# Shaping a minibinder against a RiboL-PSP-HEPN domain-containing protein

The starting design was an 84-residue minibinder with three helices and no reliably predicted position on its target, a bacterial RiboL-PSP-HEPN domain-containing protein. All structures and binding outcomes here were computed from modelled interfaces, not measured.

Target sequence: MDYATLERDEFDAVVTGELTHYALWLEGGLDSLLCDYFLGETPRRADFLRLLLQREGLSFQDKLGIVRAMLPLFGEHAESVDLPDLLKRVDEFRMLRNALAHGRDVSEPGAGFQISIEVISRSGKEKIITITPESHAEKMRKLEELLEAVQNARKHLREKCGRG

Starting binder sequence: GGNEFFDRIERMIDFYPDESKDQLEFLLSWLIDILIGLRRRIDALKASGADSERIERLEARAKRLIKLIKKVEEKLAENDDDDD

Structure prediction before any mutation:
Amino acid sequence: MDYATLERDEFDAVVTGELTHYALWLEGGLDSLLCDYFLGETPRRADFLRLLLQREGLSFQDKLGIVRAMLPLFGEHAESVDLPDLLKRVDEFRMLRNALAHGRDVSEPGAGFQISIEVISRSGKEKIITITPESHAEKMRKLEELLEAVQNARKHLREKCGRG
Amino acid sequence: GGNEFFDRIERMIDFYPDESKDQLEFLLSWLIDILIGLRRRIDALKASGADSERIERLEARAKRLIKLIKKVEEKLAENDDDDD
Repeated sequence: MDYATLERDEFDAVVTGELTHYALWLEGGLDSLLCDYFLGETPRRADFLRLLLQREGLSFQDKLGIVRAMLPLFGEHAESVDLPDLLKRVDEFRMLRNALAHGRDVSEPGAGFQISIEVISRSGKEKIITITPESHAEKMRKLEELLEAVQNARKHLREKCGRG
Repeated sequence: GGNEFFDRIERMIDFYPDESKDQLEFLLSWLIDILIGLRRRIDALKASGADSERIERLEARAKRLIKLIKKVEEKLAENDDDDD
């Protein structure tokens, strides 16, 4: 999409929605990987997903930690799909999305299609994250590639390490 | 022009993990919210006598969005076709 053709209010809504949905889809990929390994295709899969993995209190960050702890269980198959790097890239996106969700919008009125989010670190230092139509388009391309890579890794691990 | 968004969403629907029904419902709700906002903008532009070319571009965007919404609805129906 040429994000520069959107109205300003549309751009903000589209950016927020796309980042939110990709975060949900990446987390869903981790959920599927966990279900494939521990359950496979069983009637309890839906209950496990809804009552355990998607319950309040088990975060996206927690799921990343669990899958990282599973790296030795996958052994060489994790390396064949570069799972450690994929998990690092997913975590970097998770942190970015959280920063944008909790940061303060400091965009200047009349700045065109530029969204600026102030994020304050644990040490109290300010960081400004700027989103433009161009930078968002590139980010979405990379997120689509990341999601595809996670889906392919999940499929590979299901075939090699899952309960079938 | 400007169709990369719709193409990307369509590709994501095709790659969507089967067990993420709640995520598909959230996607559907988001697309519907965009459509509602787009319909309101089109109505306002018509009422103000705005450029017909701009209105036509927005109408085309709305039609493409409706096709995506239908595709998500079809995907949700596939996920509800379990044997109950």

## Step 1: R8Q

R8Q replaced a charged residue in binder helix 1 with a neutral amide. Without a settled pose, R8 had no assignable partners. Binding was evaluated for the mutation, which was predicted to hurt it. The pose remained uncertain, so contacts could not explain the loss, and the starting design stayed.

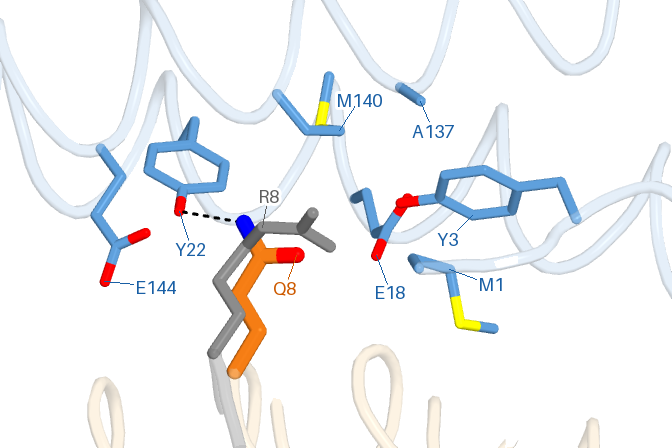
R8Q near target Y3, E18 and E144, with the old side chain gray, the new one orange and target residues blue. Dashes in these pictures mark polar contacts in a single prediction; some don't hold up in repeat predictions, and the text doesn't count them.

## Step 2: E4V and R8M

E4V and R8M made two charged helix 1 residues, both without known partners, hydrophobic. Basically, the pair pushed predicted binding downward and was dropped. Again no dependable pose emerged. Both losing variants lacked R8, suggesting that arginine was useful there, although E4V might also have contributed.

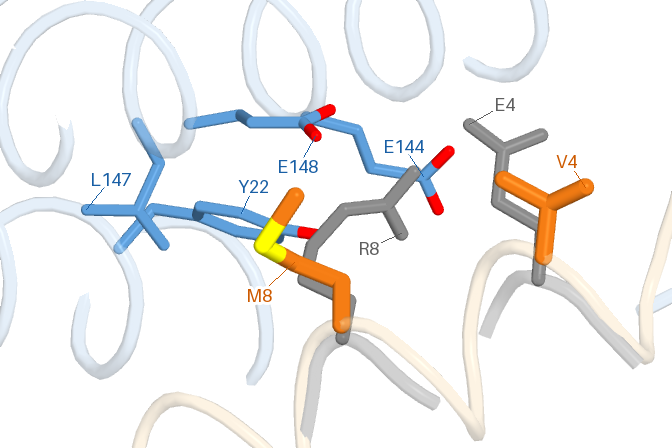
E4V and R8M near target Y22, E144, L147 and E148, with the old binder laid onto the new pose.

## Step 3: R11H

R11H shortened another helix 1 arginine whose contacts were unknown. With histidine present, the binder's predicted hold stayed about the same. H11 rested against target E144 and hydrogen-bonded to E148, but reaching this acidic patch brought no clear advantage, and the mutation was not kept.

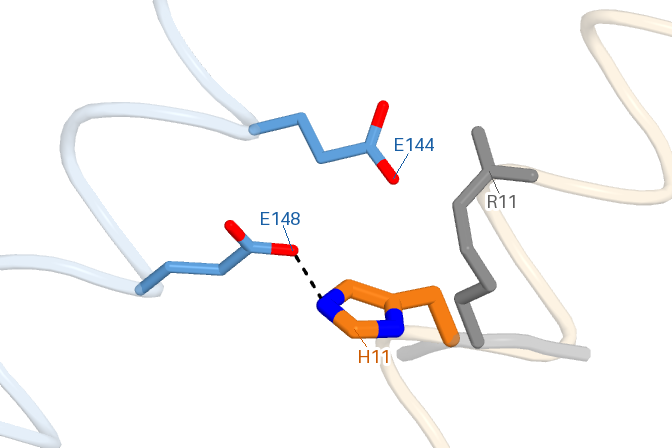
R11H beside target E144 and E148.

## Step 4: F5R and R8Q

F5R and R8Q removed an aromatic ring and relocated a positive charge along helix 1, where neither original residue had defined contacts. The takeaway was that predicted binding deteriorated. No trustworthy pose explained why, but R5 evidently did not rescue R8Q. Both were discarded.

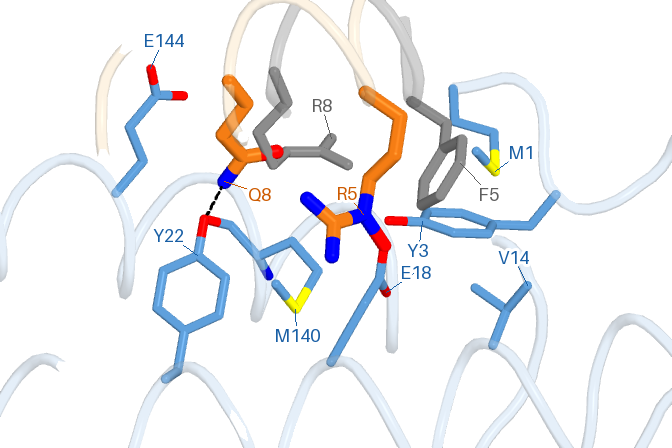
F5R and R8Q near target M1, Y3, V14, E18 and E144.

## Step 5: S20T and A44R

S20T added a methyl group in a binder loop, and A44R added a positive charge to helix 2. Neither old residue had established partners. Against the target, this variant was predicted to perform better than the best design so far, and both mutations were carried forward.

The binder now had a defined pose. Its T20 grazed target L49 and Q54, while R44 formed a salt bridge with target E7. That charge pair plausibly helped anchor helix 2, though neither mutation was tested alone.

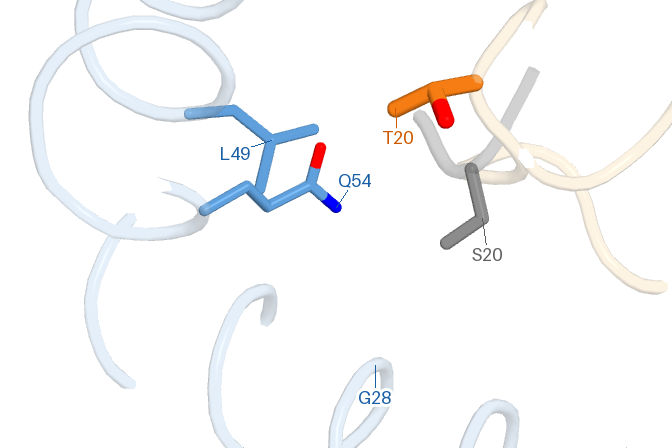
S20T near target G28, L49 and Q54.

## Step 6: R61D

R61D reversed the charge of a helix 3 residue that had hydrogen-bonded to target T5. When binding was modelled, the mutation helped greatly, and it was kept.

D61 lay against target M1, while binder R41 lost its salt bridge to target E7. A short, acidic side chain may have suited the target's amino terminus better than a long, positive one, but the contacts alone did not explain so large a gain.

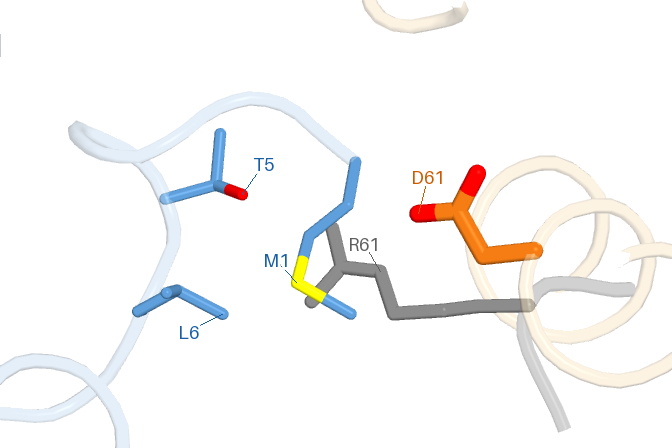
R61D beside target M1, T5 and L6.

## Step 7: G2I and Y16Q

G2I and Y16Q altered two binder loop residues. G2 had shared a backbone hydrogen bond with target M1. Y16 had packed against target W25, G28 and Q151 and hydrogen-bonded to the backbone of W25 and G29. In short, the pair drove predicted binding sharply downward and was rejected.

I2 touched M1 without the hydrogen bond, Q16 retained only the W25 contact, and binder F6 came away from M1. Losing tyrosine's broad ring, glycine's backbone freedom or both could have been responsible.

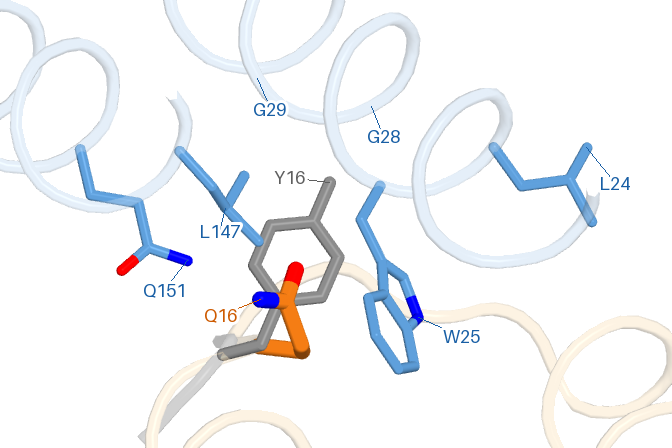
Y16Q near target W25, G28, G29 and Q151.

## Step 8: E4L and D61S

E4L and D61S removed two binder acids. E4 had leaned on target R141 and formed a salt bridge with it, while D61 had touched target M1. With both mutations present, the predicted hold loosened greatly, so neither was kept.

L4 and S61 found no lasting partners, and binder F5 lost contact with target Y3. Leucine could not replace the charge pair, and serine was perhaps too short to reach M1, but their shares of the loss could not be separated.

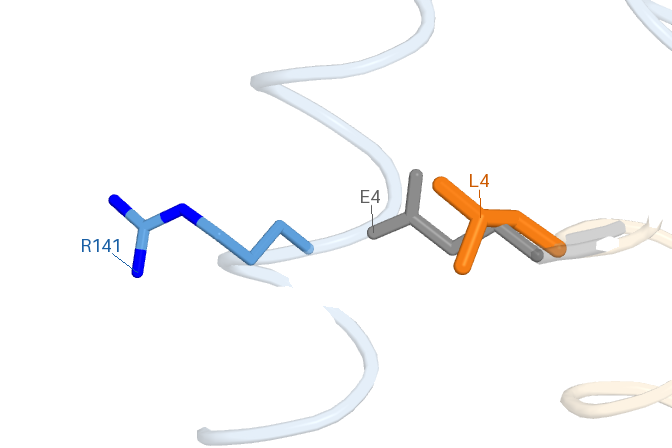
E4L beside target R141.

## Step 9: E19S

E19S shortened a binder loop glutamate that had only brushed target W25. The upshot was that predicted binding held steady. S19 brushed W25 too, suggesting that this side chain contributed little in that pose. E19 stayed.

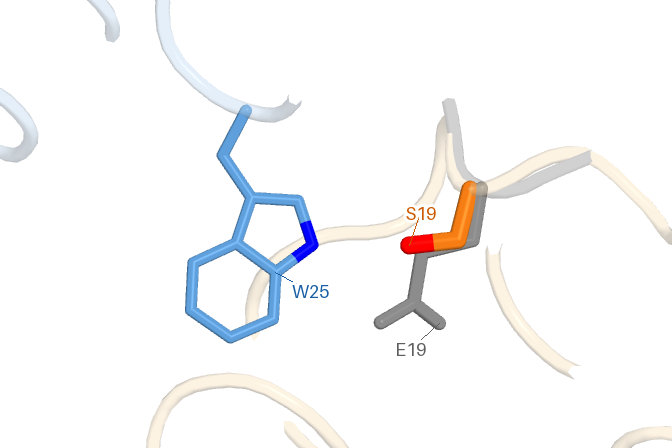
E19S beside target W25.

## Step 10: R11K and F26L

R11K changed the salt-bridge partner of target E144, and F26L removed a helix 2 ring that had rested on target T20, H21 and L24. The variant was predicted to perform on par with the best design so far and was not adopted.

K11 paired with both target E144 and E148, whereas L26 touched only H21. Either both conservative swaps were tolerated, or added charge pairing offset reduced packing.

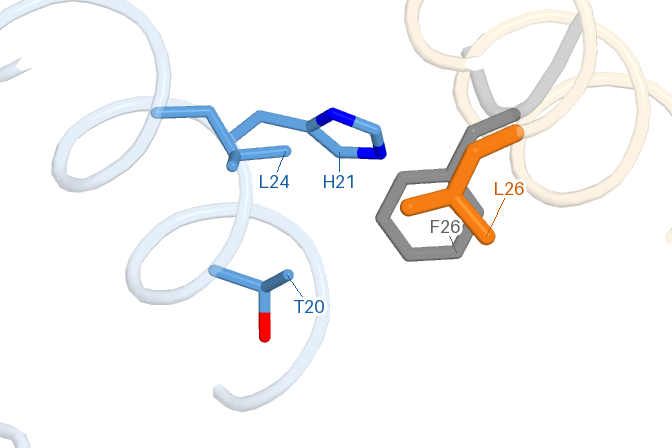
F26L near target T20, H21 and L24.

## Step 11: E4S and F26Y

E4S removed the acid paired with target R141, and F26Y added a hydroxyl to the ring lying against target T20, H21 and L24. Binding was computed for the pair, which hurt it, and both were dropped.

S4 had no persistent contact, and Y26 merely skimmed H21. The missing salt bridge was a plausible cause, as in step 8, though the hydroxyl may also have disturbed the ring's fit.

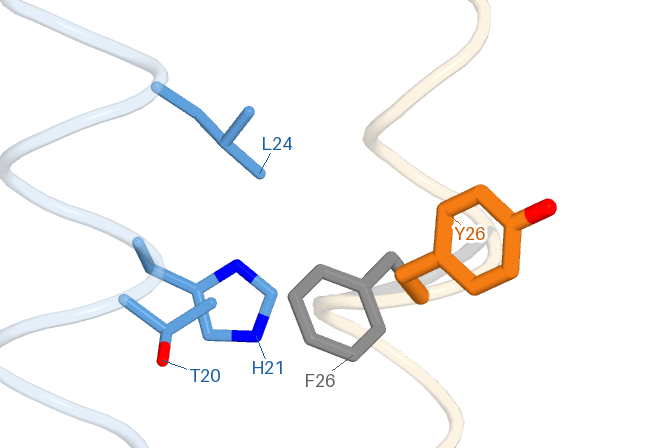
F26Y near target T20, H21 and L24.

## Step 12: M12L and D81A

M12L introduced a branched side chain in helix 1, where methionine had contacted target W25 and L147. D81A neutralized a helix 3 residue with no stable target partner. Basically, the pair pushed predicted binding upward, and both were carried forward.

L12 nestled against target Y22 and W25, with a backbone hydrogen bond to W25. Binder F15 gained a backbone hydrogen bond to target Q151, and binder P17 settled onto W25 and G28, although binder D18 lost its hydrogen bond to target S32. A81 remained unengaged. Leucine may have seated the neighbouring loop better, but alanine could also have helped by stabilizing its helix.

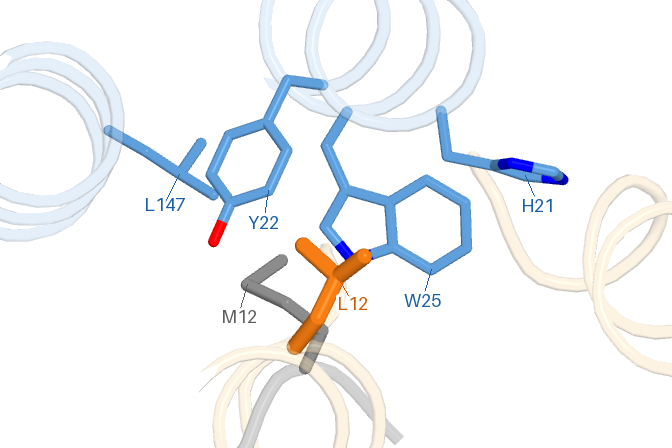
M12L near target H21, Y22, W25 and L147.

## Step 13: I9H and D22Q

I9H in helix 1 and D22Q in helix 2 changed residues that had made no consistent target contact. With these in place, the predicted hold was essentially unchanged, and neither was retained.

H9 met target E18 and hydrogen-bonded to H21, while Q22 grazed target L24 and Q54. Binder E4, R8 and Y16 also gained contacts. However, binder F5 left target V14, and L12 lost its packing against target Y22 and its hydrogen bond to W25. The gains and losses apparently cancelled.

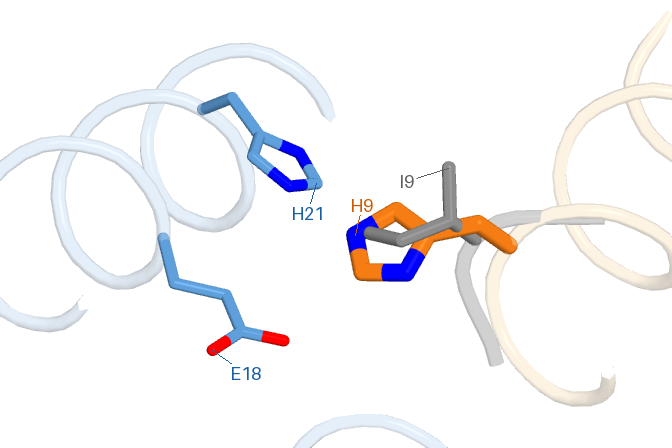
I9H beside target E18 and H21.

## Step 14: P17Y and I34M

P17Y replaced the loop proline lying on target W25 and G28, and I34M replaced a helix 2 residue resting on target V14. The takeaway was that predicted binding deteriorated severely, and the pair was rejected.

Y17 kept only W25, and M34 shifted to target M1. Binder E4 gained packing against target R141, but F5 lost V14, and the backbone hydrogen bonds from binder L12 and F15 disappeared. Proline's rigidity may have organized the loop, though uncovering V14 could also have been costly.

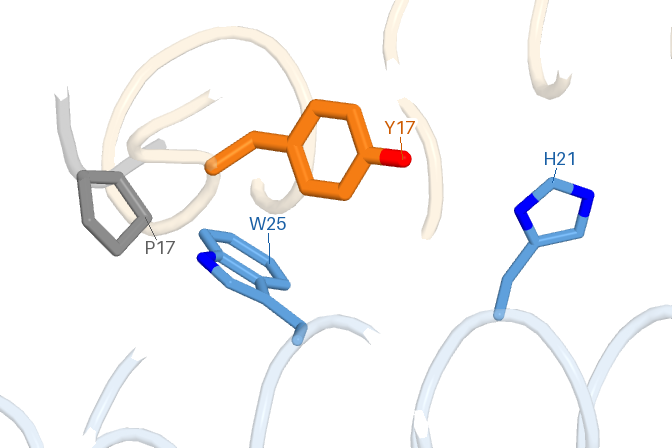
P17Y near target H21 and W25, with the old binder laid onto the new pose.

## Step 15: R11Y and Q23E

R11Y removed the arginine that had packed and charge-paired with target E144. Q23E put an acid in helix 2, where glutamine had touched target L24. Against the target, the variant was predicted to perform worse than the best design so far, and it was set aside.

Y11 lay against target L147 and E148 without a salt bridge, and E23 moved to target W25. Because histidine had been tolerated at position 11 in the starting design, lost charge was probably not the whole explanation. Tyrosine's bulk or the new acid beside a hydrophobic patch may have mattered.

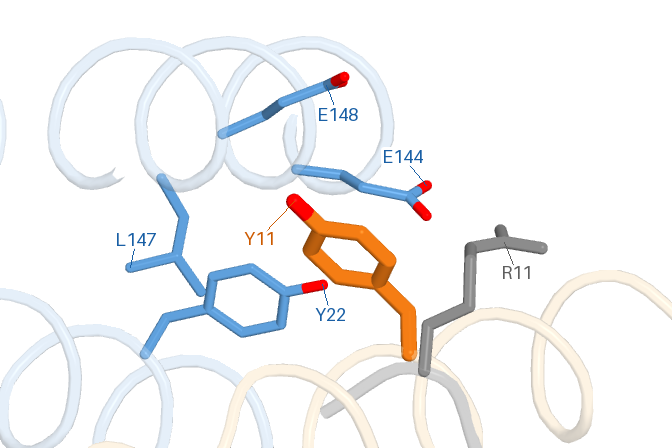
R11Y near target Y22, E144, L147 and E148.

## What this target wants from a binder

The best design overall came from step 12 and carried M12L, S20T, A44R, R61D and D81A. It had a confidently modelled interface and was predicted to bind far better than the start.

Final binder sequence: GGNEFFDRIERLIDFYPDETKDQLEFLLSWLIDILIGLRRRIDRLKASGADSERIERLEADAKRLIKLIKKVEEKLAENDADDD

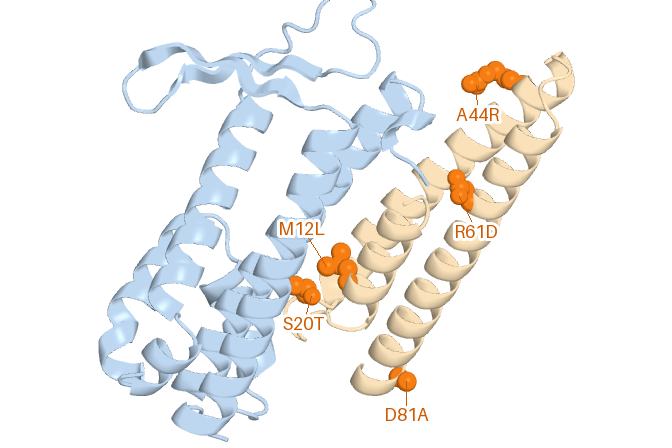
The final complex, with the target pale blue, the binder pale orange and side chains that differ from the start as orange spheres.

The predictions favored largely hydrophobic cover over two target patches. Binder L12, Y16, P17, T20, L24 and L27 surrounded target W25, while binder F5, W30 and I34 gathered around target V14. The steps pointed toward leucine at 12, an aromatic ring at 16 and proline at 17, though each was tested alongside another mutation.

Around these patches, the models favored complementary charges. Binder E4 paired with target R141, and binder R8, R11, R41 and R44 paired with target E18, E144, E10 and E7, respectively. Binder E19 also reached target R45 in the final model, although replacing it earlier had made little difference. The clearest single gain came from aspartate at binder position 61, which joined G2, F5 and F6 around target M1.

The predictions argued against removing the binder's charges at 4, 8 or 61. They also disfavored combinations that enlarged G2, replaced Y16 or P17, or placed tyrosine at 11 or 26. New contacts offered no predicted benefit when they came at the expense of established ones around target W25 and V14.